Mutating a minibinder against a halobacterial ester cyclase

The target is an ester cyclase from Halobacteria: MQASVVGTNVTEEREPMAATEETNKQLVRRSNDEIWGDGNLDIIEGYVADDYVEHNAASPQTIHGPEGYKENVQIVRSAFPDLEVTTEDVIAEDDKVVTRYTLRGTHEGELMGIEPTGKTIEVQGISIGRFEDETVVEGWSVIDMMSMMQQLGIVETPG

The starting binder, a 72-residue minibinder, is the first baseline: SFPPEAYRGMQIAYYAKKKGDVRSLREALRELREILREARRRGDRALISVMEVLIRGSEKSLREAIEEERRR

In silico complex, binder last:
């Protein structure tokens, strides 16, 4: 056995903050892929805390718990059944993950009172998730709603 | 920037349609029209455009709700 200068460090398995941050980043990537991209709602209750709260400036309603999270996913995916989510940047520090992402889809279902337009969208958003024990417990989210409404032909583009 | 009142309008339209009864949709339309009136007073073109879409959608839902009651 090589009990080198760092032998004790090699044999001790600790969870440094960097390993926790990496795990939390992977949870966000999985969420984007499986929940939002694939529509796998079954994993939401293991990912989202019972007392989860999302503060969303783009939505006037605060989202609560796994059921609120699920409802939001269903609203967006029914409006854009071909929704694709691309994770552009993922940055973690301590218990928070910041994600920049791109949403693409075709507006084929009702979106928050807006009848389908048949137009495609490509918009960016940013979210922050706070994690405890591999579970998201609090979130903040914004999306480029003006660009979305312009791409849907609802709001006139400048010039 | 996207007008904050448009988010409120979208919420009003969404929950009235989810509830789906004639009374809720009429109340929602009253509120949406108030927002539109203020948007026109201010000349807020983006807000006007969004509110007009929400009102048309809610008017359609109201017609459907009335028709559903007649089919009972």
């Amino acid at each position: 056995m090589q009990a080198s200068v760092v032998g004790t460090n090699v044999t001790e398995e600790r969870e440094p903050m960097a390993a926790t941050e990496e795990t939390n980043k992977q949870l966000v990537r999985r969420s984007n892929d499986e929940i939002w991209g694939d529509g796998n709602l079954d994993i939401i209750e293991g990912y989202v805390a019972d007392d989860y709260v999302e503060h969303n400036a783009a939505s006037p309603q605060t989202i609560h718990g796994p059921e609120g999270y699920k409802e939001n996913v269903q609203i967006v995916r029914s409006a854009f059944p071909d929704l694709e989510v691309t994770t552009e940047d993922v940055i973690a520090e301590d218990d928070k993950v910041v994600t920049r992402y791109t949403l693409r889809g075709t507006h084929e279902g009702e979106l928050m009172g807006i009848e389908p337009t048949g137009k495609t969208i490509e918009v960016q958003g940013i979210s922050i998730g706070r994690f405890e024990d591999e579970t998201v417990v609090e979130g903040w989210s914004v999306i480029d709603m003006m660009s979305m409404m312009q791409q849907l032909g609802i709001v006139e583009t400048p010039g | 920037s996207f007008p904050p009142e448009a988010y409120r309008g979208m919420q009003i339209a969404y929950y009235a349609k989810k509830k789906g009864d004639v009374r809720s949709l009429r109340e929602a339309l009253r509120e949406l029209r108030e927002i539109l009136r203020e948007a026109r007073r201010r000349g807020d073109r983006a807000l006007i455009s969004v509110m007009e879409v929400l009102i048309r959608g809610s008017e359609k839902s109201l017609r459907e709700a009335i028709e559903e009651e007649r089919r009972r």

All structures and changes in binding here are computed predictions, not laboratory measurements.

Design 1. Does the binder mutation Ala46Leu enhance binding to the target?

Result: No, it is predicted to reduce binding. Ala46, in the binder's third helix, rests against the target's Met146 and Val155. With leucine there, the binder cannot be placed reliably on the target. Both partners are hydrophobic, so the likely difficulty is the shape of leucine's forked side chain. The baseline stays.

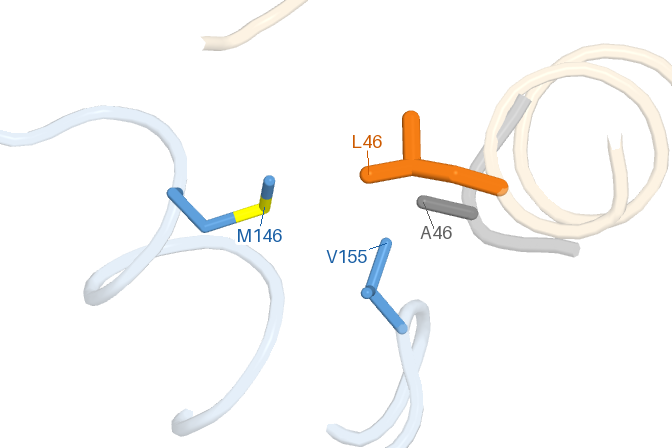
Ala46Leu beside target Met146 and Val155, with the old side chain in gray, the new one in orange and target residues in blue. The close-ups each come from a single predicted structure, whose polar contacts are dashed; the text follows the consensus of the predictions, so the two can differ.

Design 2. If Ser49Gly were the only difference from the baseline, would binding remain the same?

Result: Yes, it is expected to stay about the same. Ser49, in the third helix, only grazes the target's Ile154 and Val155. Glycine keeps a faint contact with Ile154, and the binder's Val50 now settles against that residue. The serine hydroxyl seems to add little beside this nonpolar loop, but removing it brings no gain, so Ser49 remains.

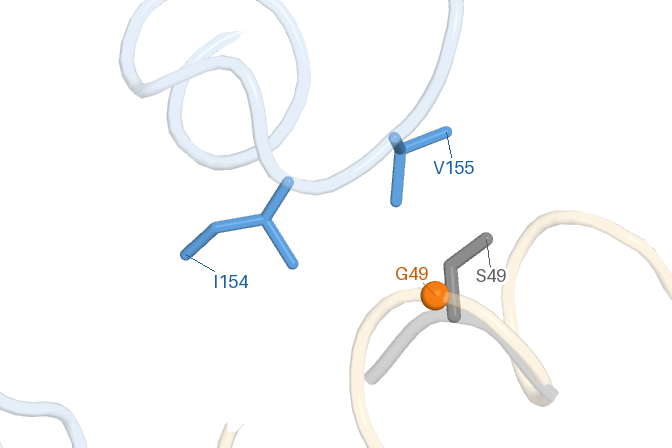
Ser49Gly beside target Ile154 and Val155.

Design 3. After Lys17Tyr + Ala46Val, does the binder bind the target more or less avidly?

Result: Far less avidly, by prediction. Lys17, in the binder's first helix, forms salt bridges with the target's Glu110 and Glu115, while Ala46 meets target Met146 and Val155. The double mutant has no dependable bound structure. Losing the positive charge is a plausible cause, although this design alone cannot separate the two mutations. The pair is dropped.

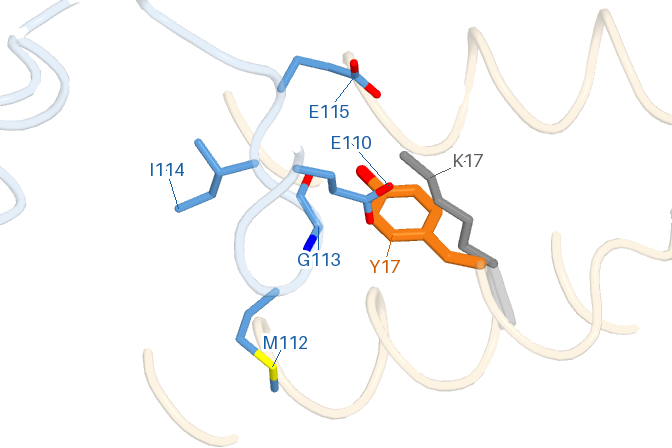
Lys17Tyr, overlaid on the baseline pose, with target Glu110, Met112, Gly113, Ile114 and Glu115.

Design 4. Does Lys17Tyr on its own enhance binding?

Result: No, it sharply reduces predicted binding, and again the binder's position is uncertain. This mutation is therefore enough to cause a loss like that of design 3. Lysine lays its flexible chain along target Glu110 and offers its charge to both Glu110 and Glu115. A neutral, rigid tyrosine cannot form those salt bridges, which probably explains the loss. Lys17 stays.

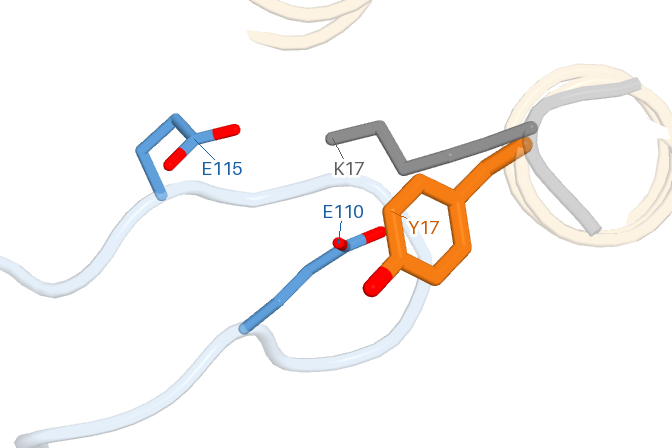
Lys17Tyr, overlaid on the baseline pose, with target Glu110 and Glu115.

Design 5. If Tyr7Trp + Met10Trp were the only differences from the baseline, would binding remain the same?

Result: No, it is predicted to decrease greatly. In the first helix, Tyr7 lies against the target's Ala58 and Met145, and Met10 against its Met112. No convincing complex emerges with the tryptophans. Their large double rings may crowd a surface that is already in contact, but neither can be blamed individually. Neither is kept.

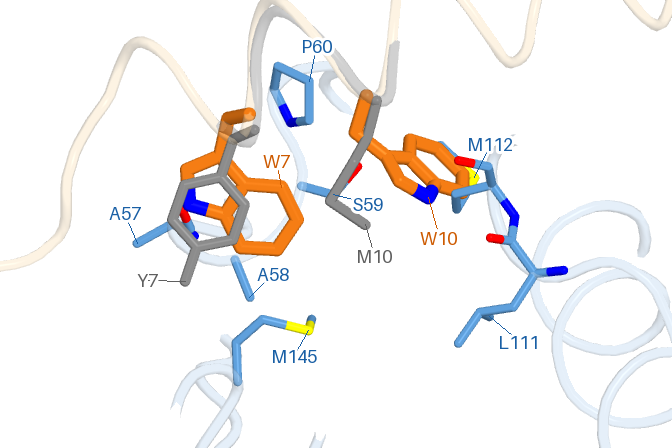
Tyr7Trp + Met10Trp, overlaid on the baseline pose, with target residues including Ala58, Met112 and Met145.

Design 6. After Gln11Arg + Tyr15Asp, does the binder hold the target more or less avidly?

Result: Much less avidly, as computed. Both positions are in the first helix, where Gln11 sits against target Pro60 and Tyr15 just brushes target Gln61. The mutations put charges at two neutral sites facing the target. That may be costly if the charges lose water without finding partners, but there is no trustworthy bound structure to show which matters. The baseline is unchanged.

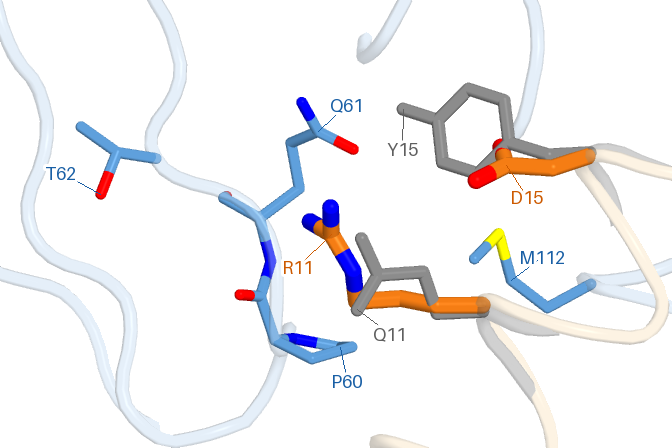
Gln11Arg + Tyr15Asp, overlaid on the baseline pose, with target Pro60, Gln61, Thr62 and Met112.

Design 7. Does Met10Asn enhance binding to the target?

Result: No, predicted binding falls steeply. The binder's Met10 makes a hydrophobic contact with Met112 in a target loop, and with asparagine no clear binding arrangement is found. Asparagine is shorter and polar, and also less suited to a helix. The position appears to need methionine's nonpolar reach, and Met10 is retained.

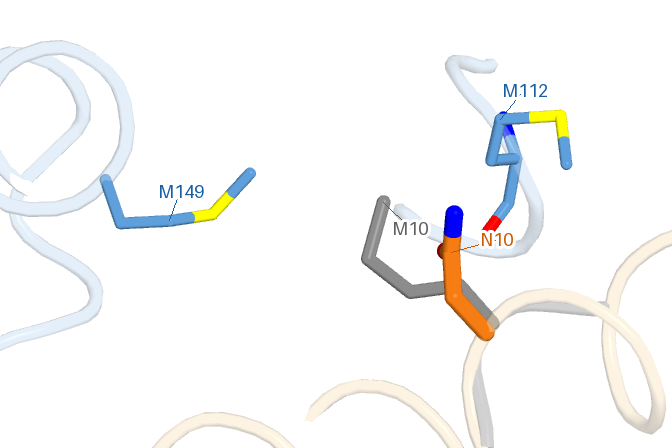
Met10Asn, overlaid on the baseline pose, with target Met112 and Met149.

Design 8. If Val50Trp were the only change, would binding remain the same?

Result: No, a large decrease is predicted. Val50, in the third helix, lightly touches the target's Ile154 and Val155, whereas the tryptophan design has no well-defined position on the target. A light contact need not mean spare room, and the bulky indole probably cannot fit between helix and loop. Val50 stays.

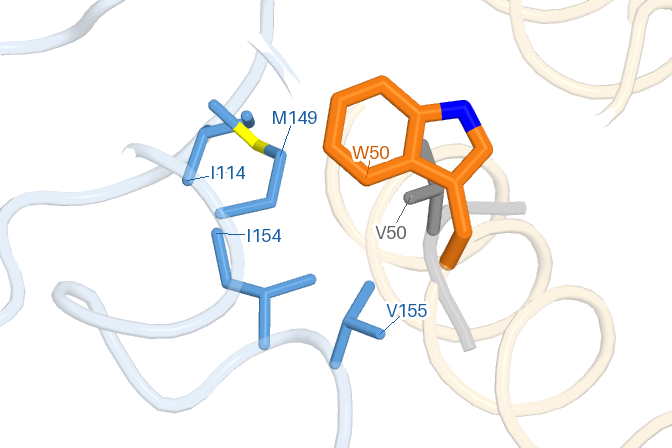
Val50Trp among target Ile114, Met149, Ile154 and Val155.

Design 9. After Met51Leu, does the binder bind more or less avidly?

Result: Apparently neither; predicted binding looks unchanged. Position 51 is in the third helix, but neither methionine nor leucine makes a lasting contact with the target. Exchanging similar hydrophobic residues there gives the interface nothing new, and the baseline keeps Met51.

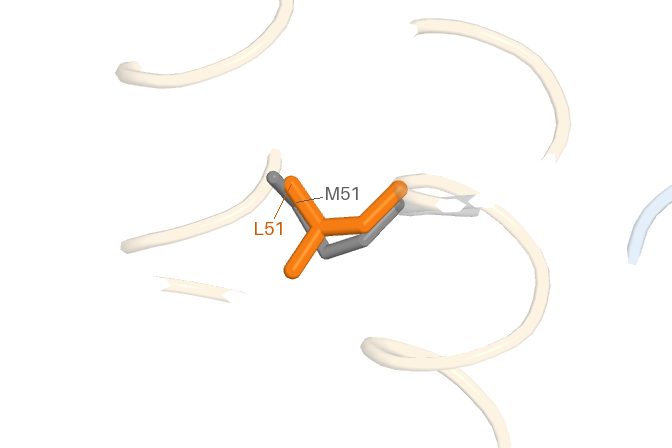
Met51Leu, with no target residue near enough to be drawn.

Design 10. Does Lys19Ala + Ala46Val enhance binding to the target?

Result: Yes, it greatly enhances predicted binding. Position 19, in the first helix, has no consistent target contact as either lysine or alanine. Val46 meets the same target residues as Ala46, namely Met146 and Val155. Valine may fill that hydrophobic site more snugly, branching closer to the backbone than leucine does, and alanine may steady the first helix. Neither mutation is tested alone, so the gain belongs to the pair, and both enter the new baseline.

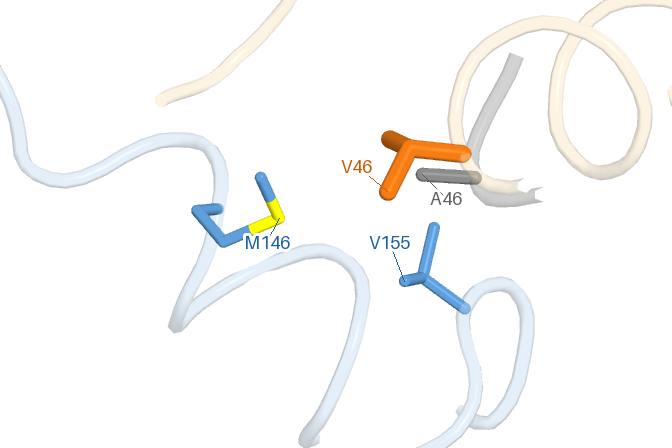
Ala46Val beside target Met146 and Val155.

Design 11. If Val53Ala were the only difference from this new baseline, would binding remain the same?

Result: No, it is predicted to increase. Val53, in the third helix, contacts the target's Ile114 and Ile154. Alanine keeps the contact with Ile154, while the binder's neighboring Leu54 now reaches Ile114. A smaller side chain may let the helix seat more comfortably against these two loops. Val53Ala joins the baseline.

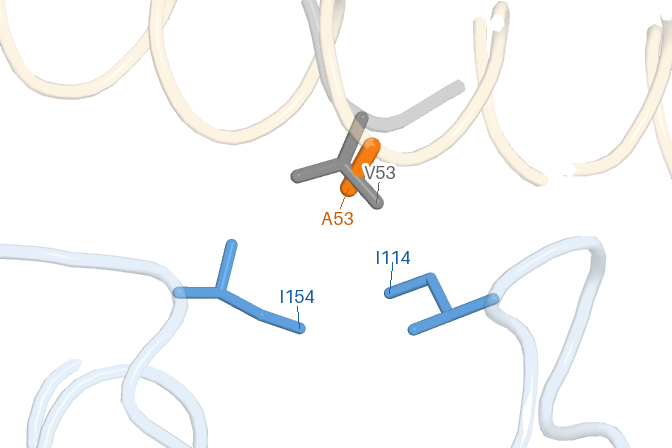
Val53Ala beside target Ile114 and Ile154.

Design 12. After Leu54Ile, does the binder bind the target more or less avidly?

Result: More avidly, the prediction suggests. Leu54, in the third helix, lies against target Gly113 and Ile114, and isoleucine retains only Ile114. The two side chains are equal in size and similarly hydrophobic, so the gain presumably comes from a shape that better matches this loop. Leu54Ile is carried into the baseline.

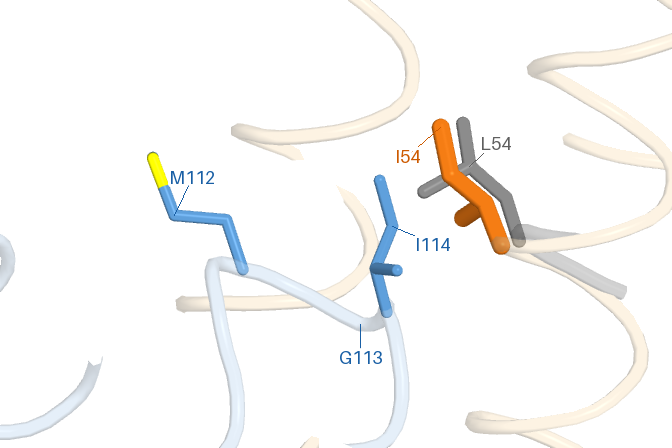
Leu54Ile beside target Met112, Gly113 and Ile114.

Design 13. Does Val46Ile enhance binding?

Result: No, predicted binding is essentially unaltered. Isoleucine touches target Met146 and Val155 just as valine does. Both branch at the first side-chain carbon, unlike the leucine of design 1. This suggests that shape matters more than size at position 46, although leucine is tested only in the starting binder. Val46 remains.

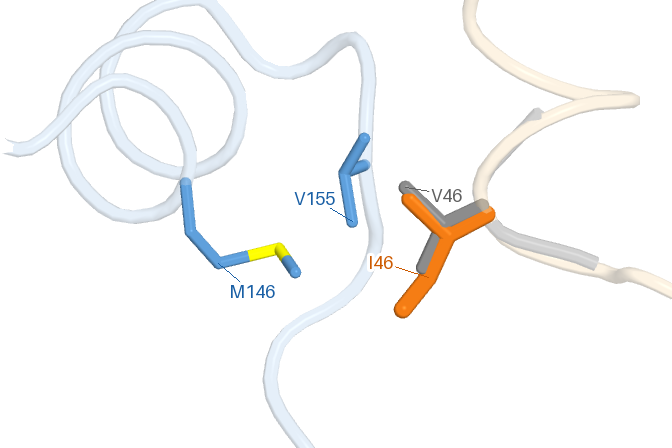
Val46Ile beside target Met146 and Val155.

Design 14. If Arg8Ala were the only difference from the baseline, would binding remain the same?

Result: Yes, it is computed to be about the same. Arg8, in the first helix, has no stable partner on the target, and alanine merely skims target Pro60. Neither the charge nor the length of arginine seems important to the interface here. The mutation is not adopted.

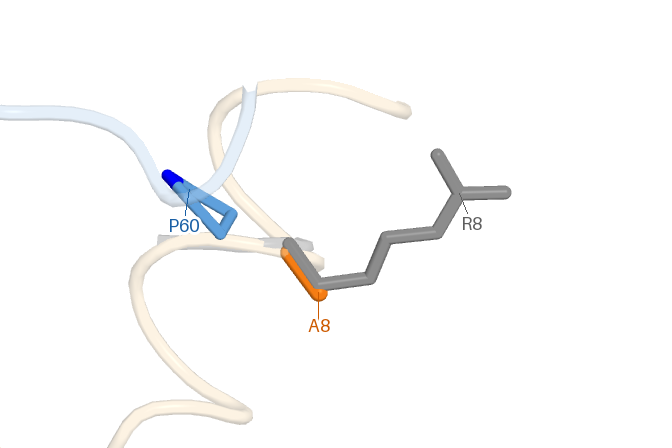
Arg8Ala near target Pro60.

Design 15. After Tyr7Phe, is the target bound more or less avidly?

Result: Apparently neither; modelled binding holds level. Phenylalanine preserves the contacts with target Ala58 and Met145, and the binder's Met10 gains a contact with Met145 without evident benefit. The six-membered ring seems to do the work at position 7, with the hydroxyl dispensable. The baseline keeps Tyr7.

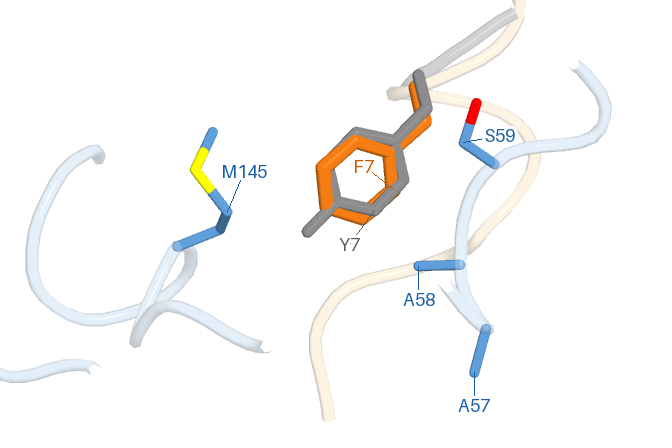
Tyr7Phe beside target Ala57, Ala58, Ser59 and Met145.

Design 16. Does Lys18Arg enhance binding to the target?

Result: No, binding is expected to stay much as it is. Lys18, in the first helix, forms a salt bridge with Glu71 on a target helix, and arginine forms the same bridge. Either positive side chain appears to serve, so Lys18 stays.

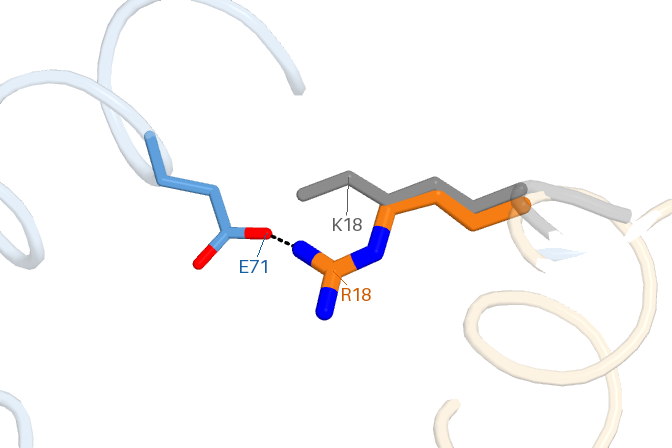
Lys18Arg beside target Glu71.

The best binder overall is design 12, which carries Lys19Ala + Ala46Val + Val53Ala + Leu54Ile. It is predicted to bind far better than the starting binder, and its interface is modelled with confidence.

Its sequence is: SFPPEAYRGMQIAYYAKKAGDVRSLREALRELREILREARRRGDRVLISVMEAIIRGSEKSLREAIEEERRR

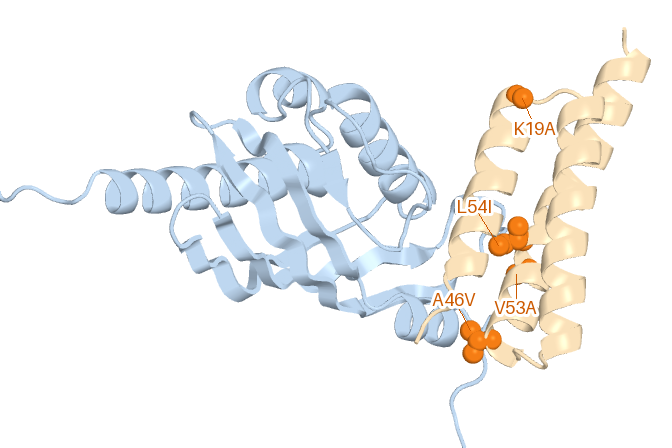
The whole final complex, with the target in pale blue, the binder in pale orange and the side chains that differ from the start as orange spheres.

Against this target, the predictions favor a closely fitted hydrophobic surface accompanied by positive charges. In the final complex, the binder's Phe2 lies on target Met145, Met146 and Met149, and its Tyr14 rests on target Ile75 and Met112 while hydrogen bonding to Glu71, though neither binder position is varied. Binder position 7 accepts tyrosine or phenylalanine, and position 10 favors a flexible, nonpolar methionine against target Leu111, Met112 and Met149. The binder's neutral Gln11 hydrogen bonds to target Ser59. Positive charge suits binder positions 17 and 18, with lysine facing target Glu110 and either lysine or arginine facing target Glu71.

On the binder's third helix, the predictions favor compact hydrophobic residues: valine or isoleucine at 46 against target Met146 and Val155 (with alanine at binder position 19), alanine at 53 against target Ile114 and Ile154, and isoleucine at 54 against target Ile114. Binder positions 8, 49 and 51 are indifferent to the mutations tried. The predictions argue against leucine at 46, tryptophan at 50, tryptophans at 7 and 10 together, asparagine at 10, the charged pair Gln11Arg + Tyr15Asp, and trading the charge of Lys17 for tyrosine.